The target is a lactococcin 972 family bacteriocin from Lactobacillus.

Target sequence: MKKSKKLIASLTATCAAVMLSTSPVLAATVYEHGGVWNYGVGKKYVWSYYSHHRLTHKSSVEGKYYSSSGWVSPGTEARASAEKAQHGNKSYFDVE

Starting antibody Fv, numbered sequentially along each chain: VH: QVQLQQWGAGLLKPSETLSLTCAVYGGSISGYYWSWIRQPPGKGLEWIGEIFYDGTTEYNPSLKSRVTMSVDTSKNQFSLKVSSVTAADTAVYFCARLSWSTLALGVWGKGTTVTVSS VL: QSVLTQPPSASGTPGQRVSISCSGSSSNIGSAGVWWYQQLPGTAPKLLIFDNNQRPSGVPDRFSGSKSGTSASLAISGLRSEDEADYYCAAWDKSVEGTVFGTGTKVTVL

Co-folded model of the target and the binder:
């Protein structure tokens, strides 16, 4: 396992999308932990896309089900999406 | 459209400190990684290092002991210093920006020729 | 060690296909995306390929990249005189924690 339980400080970014029961559309792009994070919820899907040029990284979501990109190499965008739940949709990223 | 302009002393004596500045036009220095790359005459590209706008750096390990980079967000500029120069530091020096869409050096300065006399 | 190996030169006639290899290791090409840069004489490098095989806007589709294991390749199909330039691969190397460039390949159009 690569080091960095500190990269679980991804908790500071994991609460990026909280949805109401009517599930409004939300999309954002922010720069976190040295990478770029695009996340959101649309009419049908919740997504998390995260990229880093130096560190292995991962994106994941909770919608109707959990979905994860798995660990992705530097230079490639990690992409995760799932069908939207009525509420409680969440988007996450993690960096090694 | 982002453009980079760079300047600094072009002729140095051995043991002096190389100092270069790169100014960012048409965009903000904030939110990006900024890099320096050099190219000795007739030779290939060598990555010197990068600095994130918050001051966090990564340097080429072969140069790390002599290299310092900095960012001045109020001037929209970043800079390179290389101490204790020798003839081996003679090169064209480029500044560049990491572009988020490609995760690659997408915007480059025109280069500054630095010559270290023997 | 912390450099990617390319042939020093490659050549072809107009319309031909030229390929440039880039040999690395598990700590760079084997674990990170590969970039390719074109450097026309007297100019700064320009991005041609990112993430192994993606072209930025404005780069013709006759430029293509690929990666297999710890090696990468750039191909130029339909070679033109304006393709005469130096070409460099690059990747992040997690072992040394730095970007490494290839040794460079001069492409000559005969």
């Amino acid at each position: 396992m690569k080091k960095s339980k500190k990269l679980i400080a991804s908790l500071t970014a994991t609460c990026a999308a909280v949805m109401l029961s009517t599930s409004p559309v939300l999309a954002a792009t922010v720069y976190e932990h040295g990478g770029v994070w695009n996340y959101g919820v649309g009419k049908k899907y919740v997504w998390s896309y995260y990229s880093h040029h130096r560190l292995t990284h991962k994106s994941s979501v909770e919608g109707k089900y959990y979905s994860s990109s798995g660990w992705v190499s530097p230079g490639t965008e990690a992409r995760a999406s799932a069908e939207k739940a009525q509420h409680g949709n969440k988007s996450y990223f993690d960096v090694e | 459209q982002v453009q980079l302009q760079q300047w600094g002393a072009g002729l140095l004596k051995p043991s002096e400190t190389l100092s270069l500045t790169c100014a960012v036009y048409g965009g903000s220095i904030s939110g990006y990684y900024w890099s320096w790359i050099r190219q000795p005459p007739g030779k290939g590209l060598e990555w010197i290092g990068e600095i994130f706008y918050d001051g966090t750096t990564e340097y080429n390990p072969s140069l790390k002991s002599r290299v310092t980079m900095s960012v001045d967000t109020s001037k929209n500029q970043f800079s390179l210093k290389v101490s204790s120069v020798t003839a081996a530091d003679t090169a064209v020096y480029f500044c560049a920006r990491l572009s988020w869409s490609t995760l690659a050096l997408g915007v480059w300065g025109k280069g500054t020729t630095v010559t270290v006399s023997s | 060690q912390s450099v990617l190996t390319q042939p020093p030169s490659a050549s072809g006639t107009p319309g031909q296909r030229v390929s440039i290899s880039c040999s690395g290791s598990s700590s760079n090409i084997g674990s990170a995306g590969v970039w390719w840069y074109q450097q026309l004489p007297g100019t700064a490098p320009k991005l041609l390929i990112f993430d192994n095989n993606q072209r930025p806007s404005g780069v013709p589709d006759r430029f293509s990249g690929s990666k297999s294991g710890t090696s990468a390749s750039l191909a130029i199909s339909g070679l033109r005189s304006e393709d005469e330039a130096d070409y460099y691969c690059a990747a992040w190397d997690k072992s040394v924690e730095g970007t490494v460039f290839g040794t460079g390949t001069k492409v000559t159009v005969l």

All structures and outcomes here are computed predictions, not measurements, and real binding may differ.

The first variant swaps W to M at position 100 of the heavy chain, in CDR-H3. In the starting design, which is the initial template, this tryptophan lies against target Y31, G35 and V36. The swap is expected to reduce affinity, so the template keeps W. The methionine cannot be placed with confidence, which leaves its contacts unknown. A thin, flexible side chain is plausibly a poor substitute for a broad ring on this patch.

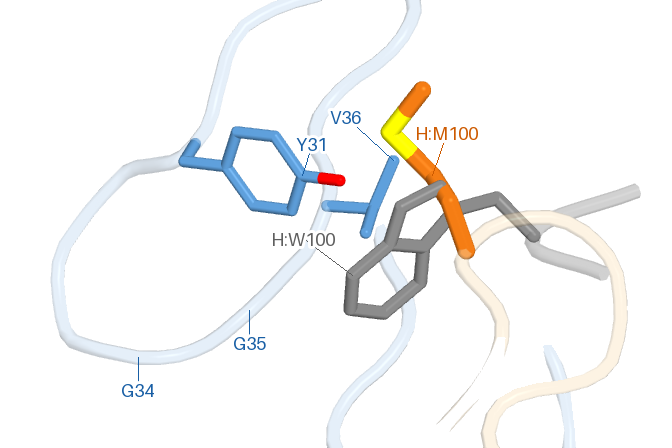
Heavy-chain W to M at position 100 near target Y31, G34, G35 and V36, with the old side chain gray, the new one orange and the target residues blue. Dashes in these pictures mark polar contacts in a single prediction; the text goes by what most predictions agree on, which may be fewer bonds.

Next is G to A at position 33 of the light chain, in CDR-L1, where the glycine shares a backbone-to-backbone hydrogen bond with target P74. This is expected to enhance affinity, and the variant becomes the template. Alanine keeps the bond and also rests against target G75. Its methyl group probably fills a little space beside a residue with no side chain, and it may steady the loop too.

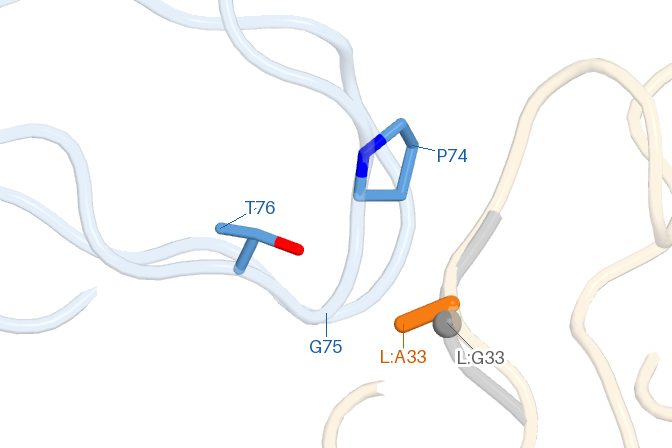
Light-chain G to A at position 33, beside target P74, G75 and T76.

The same light-chain site then goes from A to S at position 33, replacing the alanine that bonds to target P74 and touches G75. Predicted affinity is about the same, and alanine stays. Serine preserves both contacts and adds hydrogen bonds to the target P74 backbone and to T76. These may only repay the cost of taking the hydroxyl out of water.

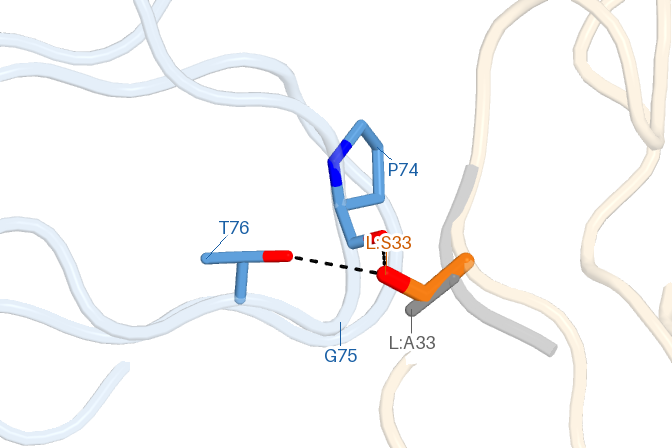
Light-chain A to S at position 33, with target P74, G75 and T76.

Nearby, a variant swaps S to A at position 31 of the light chain. The serine uses its backbone to hydrogen-bond with target S73. Affinity is expected to hold steady, and the template retains serine. The bond survives, and neighbouring light-chain A32 now leans on target P74. The hydroxyl appears dispensable, as suits a contact made through the main chain.

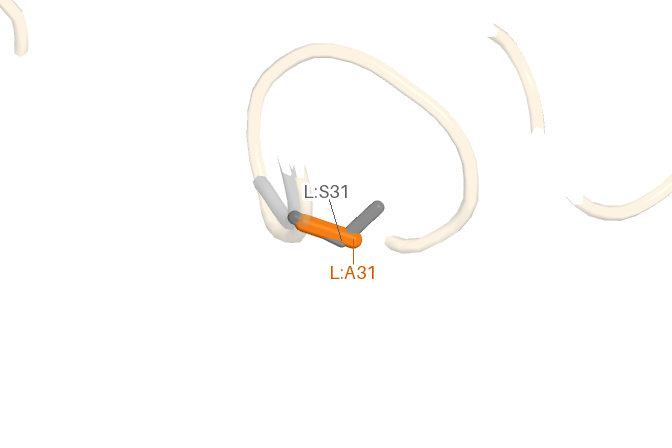
Light-chain S to A at position 31, with no target residue close enough to be drawn.

Back in the heavy chain, W to Y at position 100 puts a different aromatic in place of the indole that covers target Y31, G35 and V36. Reduced affinity is expected, and the swap is dropped. Tyrosine reaches target Y31 and V36 but misses G35. Elsewhere, heavy-chain F52 meets target Y31 and light-chain W35 meets target G75, while heavy-chain Y33 loses its hydrogen bond to the target G34 backbone. A single ring seems to cover too little of the patch.

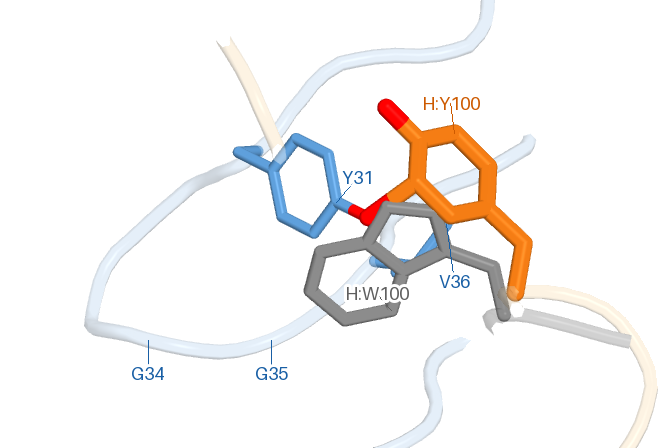
Heavy-chain W to Y at position 100, near target Y31, G34, G35 and V36.

In CDR-H1, the swap is Y to N at position 33 of the heavy chain. This tyrosine sits against target G34 and H53 and hydrogen-bonds to R54 and the G34 backbone. The change is expected to reduce affinity sharply, so tyrosine remains. Asparagine only grazes target H53, and the salt bridge from heavy-chain E50 to target R54 disappears. Heavy-chain F52 picks up target H53 and R54, and heavy-chain Y53 bonds to the target H33 backbone, but these apparently cannot make up for the missing ring.

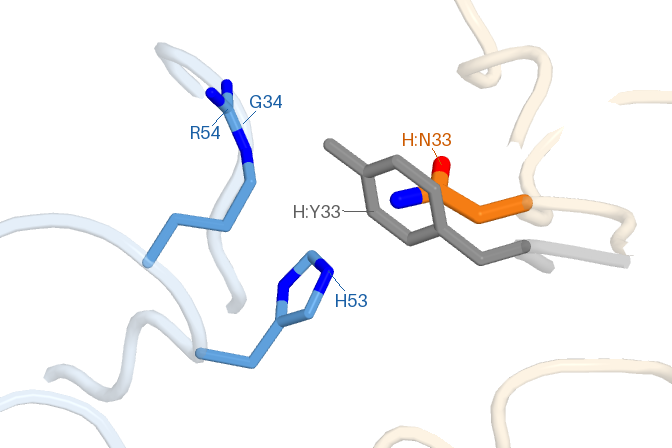
Heavy-chain Y to N at position 33, with target G34, H53 and R54.

Another variant in that loop takes G to Y at position 31 of the heavy chain, where glycine scarcely reaches target Y31. Enhanced affinity is expected, and the swap is carried into the template. The new side chain lies against target Y31. The likely benefit is that it buries surface on an aromatic residue that glycine is too small to cover.

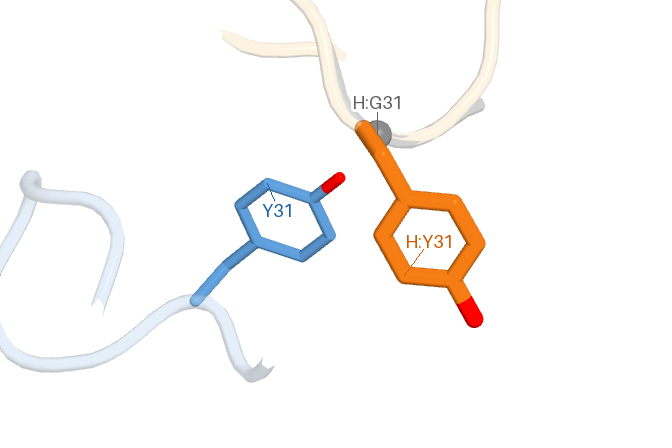
Heavy-chain G to Y at position 31, beside target Y31.

In CDR-H2, F to Y at position 52 of the heavy chain adds a hydroxyl to a ring that only brushes target Y31. The swap is expected to enhance affinity, making this variant the template. Tyrosine has just glancing contact with target Y31 and G34, and no hydrogen bond to the target appears. The contacts do not explain the gain.

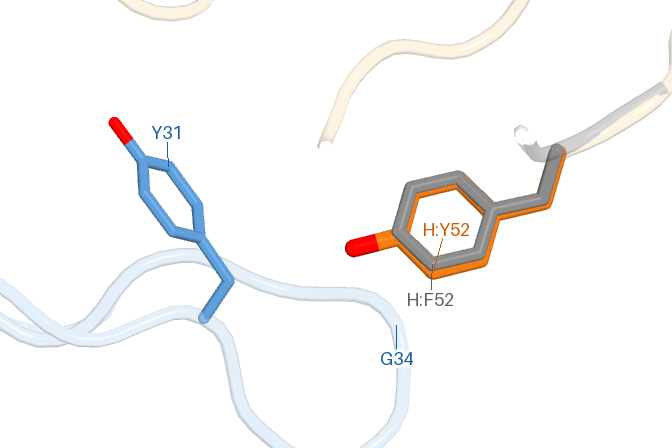
Heavy-chain F to Y at position 52 near target Y31 and G34, with the old binder laid onto the new pose.

The light chain then takes D to R at position 51, in CDR-L2. The aspartate touches target T76 and hydrogen-bonds to it. A large reduction in affinity is expected, and the template keeps D. Arginine lies along target G75 and T76 and bonds to the G75 backbone, but the bond to T76 is gone. Heavy-chain L103 gains contact with target H53 and light-chain W35 with target G75, while heavy-chain Y33 stops resting on target R54. A long, positive side chain probably fits badly where a short, acidic one accepts a hydrogen bond.

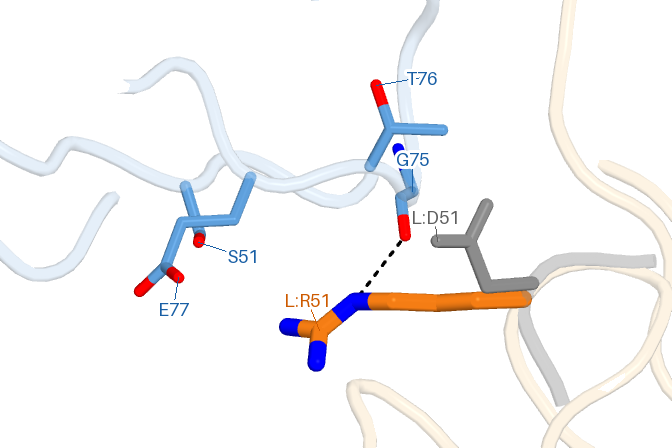
Light-chain D to R at position 51, among target S51, G75, T76 and E77.

With Y to L at position 52 of the heavy chain, a branched aliphatic group replaces the ring that skims target Y31 and G34. This is expected to reduce affinity and is not adopted. Leucine makes no consistent contact with the target. Since tyrosine ranks above both phenylalanine and leucine, its reach or polar tip may matter, though such faint contacts are thin evidence.

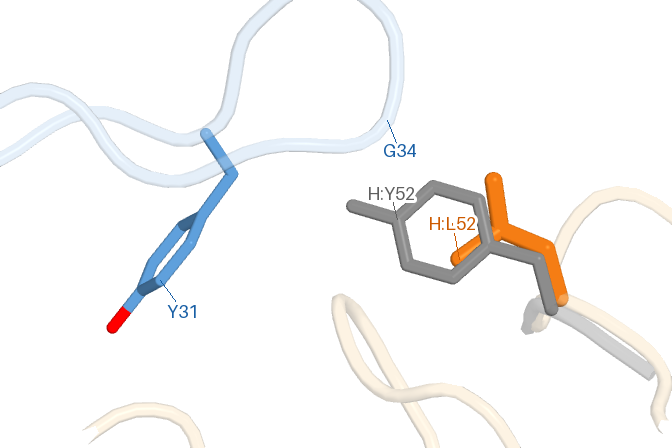
Heavy-chain Y to L at position 52, near target Y31 and G34.

The following variant removes a hydroxyl through Y to F at position 33 of the heavy chain. In the current template, the tyrosine presses against target G34, H53 and R54 and hydrogen-bonds to R54 and the G34 backbone. Affinity is expected to be essentially unchanged, and the template stays as it is. Phenylalanine gives up both bonds but still touches all three residues, while heavy-chain E58 loses its packing against target R54. Set beside the asparagine variant, this suggests that the ring matters much more than the hydroxyl.

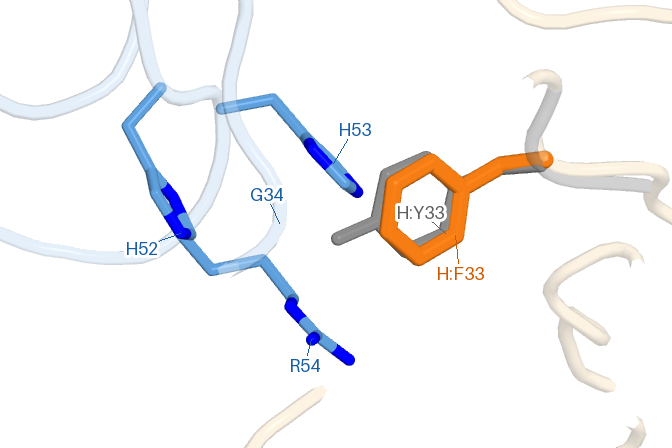
Heavy-chain Y to F at position 33, with target G34, H52, H53 and R54.

In CDR-L1, A to E at position 32 of the light chain introduces a charge where alanine lightly touches target S73 and P74. The swap is expected to reduce affinity greatly, so alanine is retained. Glutamate lies against target P74, but the backbone bond between light-chain A33 and that proline is lost. Heavy-chain Y33 also loses its bond and packing with target R54, while heavy-chain L103 meets target H53 and light-chain W35 meets target G75. The extra bulk or charge may push the loop out of its close fit and shift the wider interface.

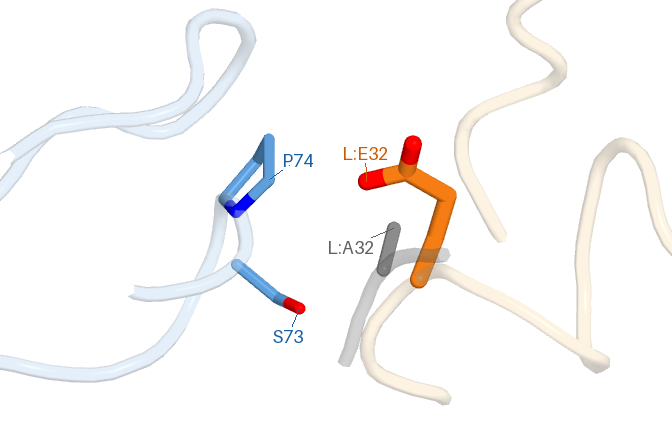
Light-chain A to E at position 32, beside target S73 and P74.

Next, D to Y at position 51 of the light chain puts a neutral ring in place of the aspartate that touches and bonds to target T76. Much lower affinity is expected, and the swap is set aside. Tyrosine spreads over target G75, T76 and E77 without a hydrogen bond. Again heavy-chain L103 gains target H53 and light-chain W35 gains target G75. Arginine and tyrosine both add bulk, remove the negative charge and lose the bond to target T76, so any of these could be responsible.

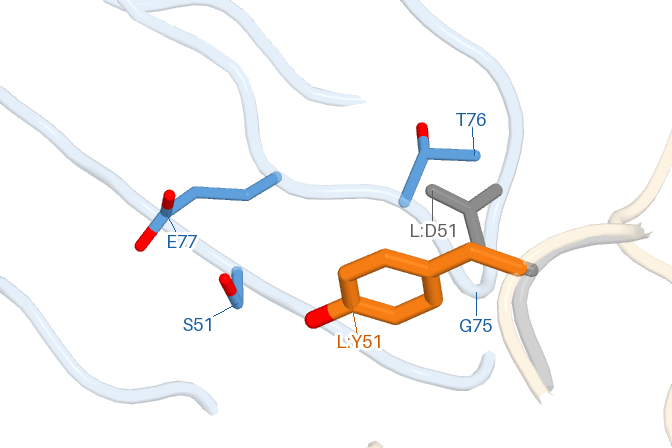
Light-chain D to Y at position 51, among target S51, G75, T76 and E77.

A heavy-chain variant swaps W to F at position 100, exchanging the indole on target Y31, G35 and V36 for a plain phenyl ring. It is expected to reduce affinity substantially, and tryptophan stays. Like tyrosine earlier, phenylalanine keeps target Y31 and V36 and loses G35. Glycine leaves the strand backbone exposed, and it may take the wider indole to cover that flat spot along with its neighbours.

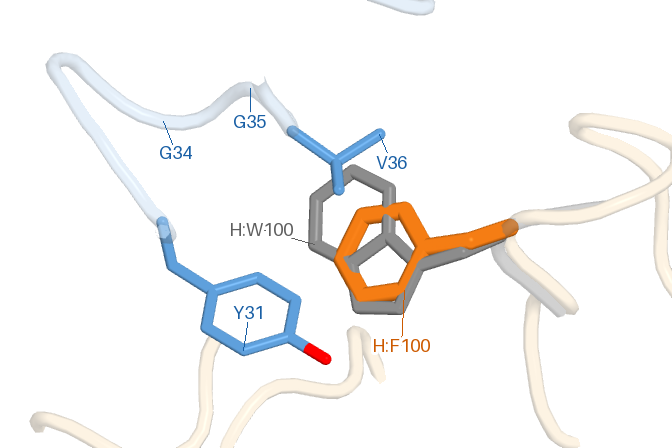
Heavy-chain W to F at position 100, near target Y31, G34, G35 and V36.

The heavy-chain swap of W to Y at position 100 then returns, on a template that now carries heavy-chain Y31 and Y52. Tryptophan still spans target Y31, G35 and V36. This time the expected reduction in affinity is large, and the template is unchanged. Tyrosine once more touches only target Y31 and V36. The tyrosines added in the other loops do not seem to relieve the need for the larger ring.

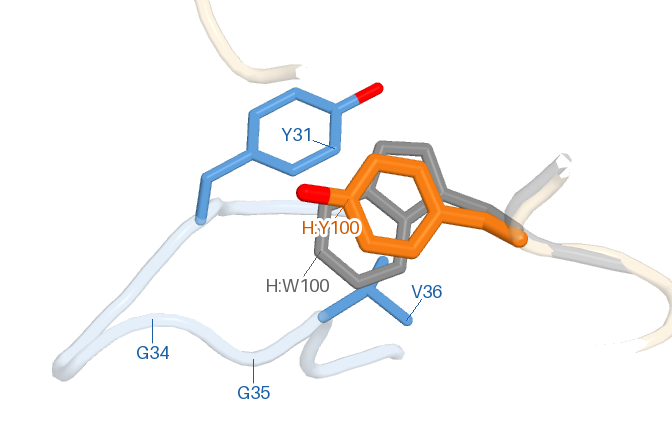
Heavy-chain W to Y at position 100, shown with target Y31, G34, G35 and V36.

In CDR-H1, Y to L at position 31 of the heavy chain replaces the ring that rests on target Y31. Little change in affinity is expected, and the template keeps tyrosine. Leucine contacts the same target residue, although heavy-chain Y33 no longer leans on target R54. This site appears to reward a sizeable hydrophobic surface, whether aromatic or not.

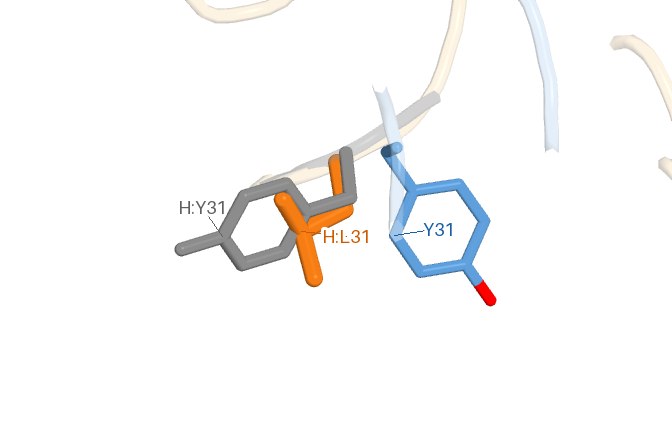
Heavy-chain Y to L at position 31, beside target Y31.

The best design overall carries three swaps: G to A at position 33 of the light chain, and G to Y at position 31 and F to Y at position 52 of the heavy chain. Together they are expected to enhance affinity greatly over the start, with an interface predicted at moderate confidence.

Final sequence: VH: QVQLQQWGAGLLKPSETLSLTCAVYGGSISYYYWSWIRQPPGKGLEWIGEIYYDGTTEYNPSLKSRVTMSVDTSKNQFSLKVSSVTAADTAVYFCARLSWSTLALGVWGKGTTVTVSS VL: QSVLTQPPSASGTPGQRVSISCSGSSSNIGSAAVWWYQQLPGTAPKLLIFDNNQRPSGVPDRFSGSKSGTSASLAISGLRSEDEADYYCAAWDKSVEGTVFGTGTKVTVL

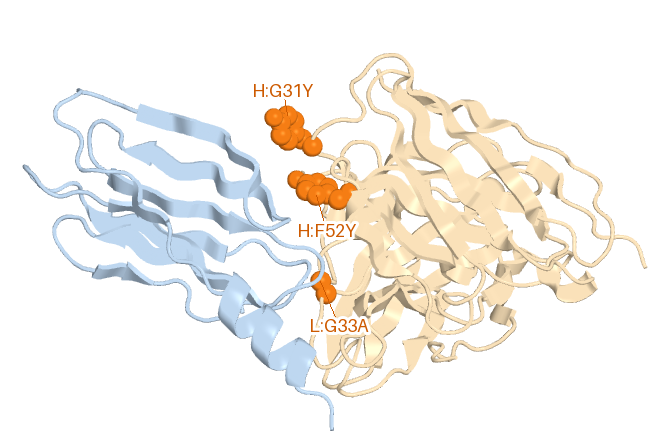
The whole final complex, with the target pale blue, the binder pale orange and the side chains that differ from the start as orange spheres.

The predictions favor a binder that broadly covers target Y31, G35 and V36. Heavy-chain position 100 does this best with tryptophan, ahead of methionine, phenylalanine and tyrosine. Tyrosine or leucine at heavy-chain position 31 adds cover on target Y31, and tyrosine is preferred at heavy-chain position 52 for reasons that remain unclear.

Against target G34, H53 and R54, the predictions favor a ring at heavy-chain position 33, with or without a hydroxyl. Around it, heavy-chain E50 and E58 form salt bridges with target R54, light-chain W92 lies against that arginine, and heavy-chain L98 touches target H53. Heavy-chain L103 covers target S51 and G75. No variant alters these five, so their value is inferred from modelled contacts alone.

Along the target loop from S73 to T76, small light-chain residues are favored: serine or alanine at positions 31 and 33, which hydrogen-bond through their backbones, alanine at 32, and aspartate at 51 to bond with target T76. The swaps to avoid, judging by predicted affinity, are those that shrink heavy-chain W100, remove the ring at heavy-chain position 33 or 52, or put glutamate at light-chain position 32 or a bulky residue at light-chain position 51, even when they create new contacts.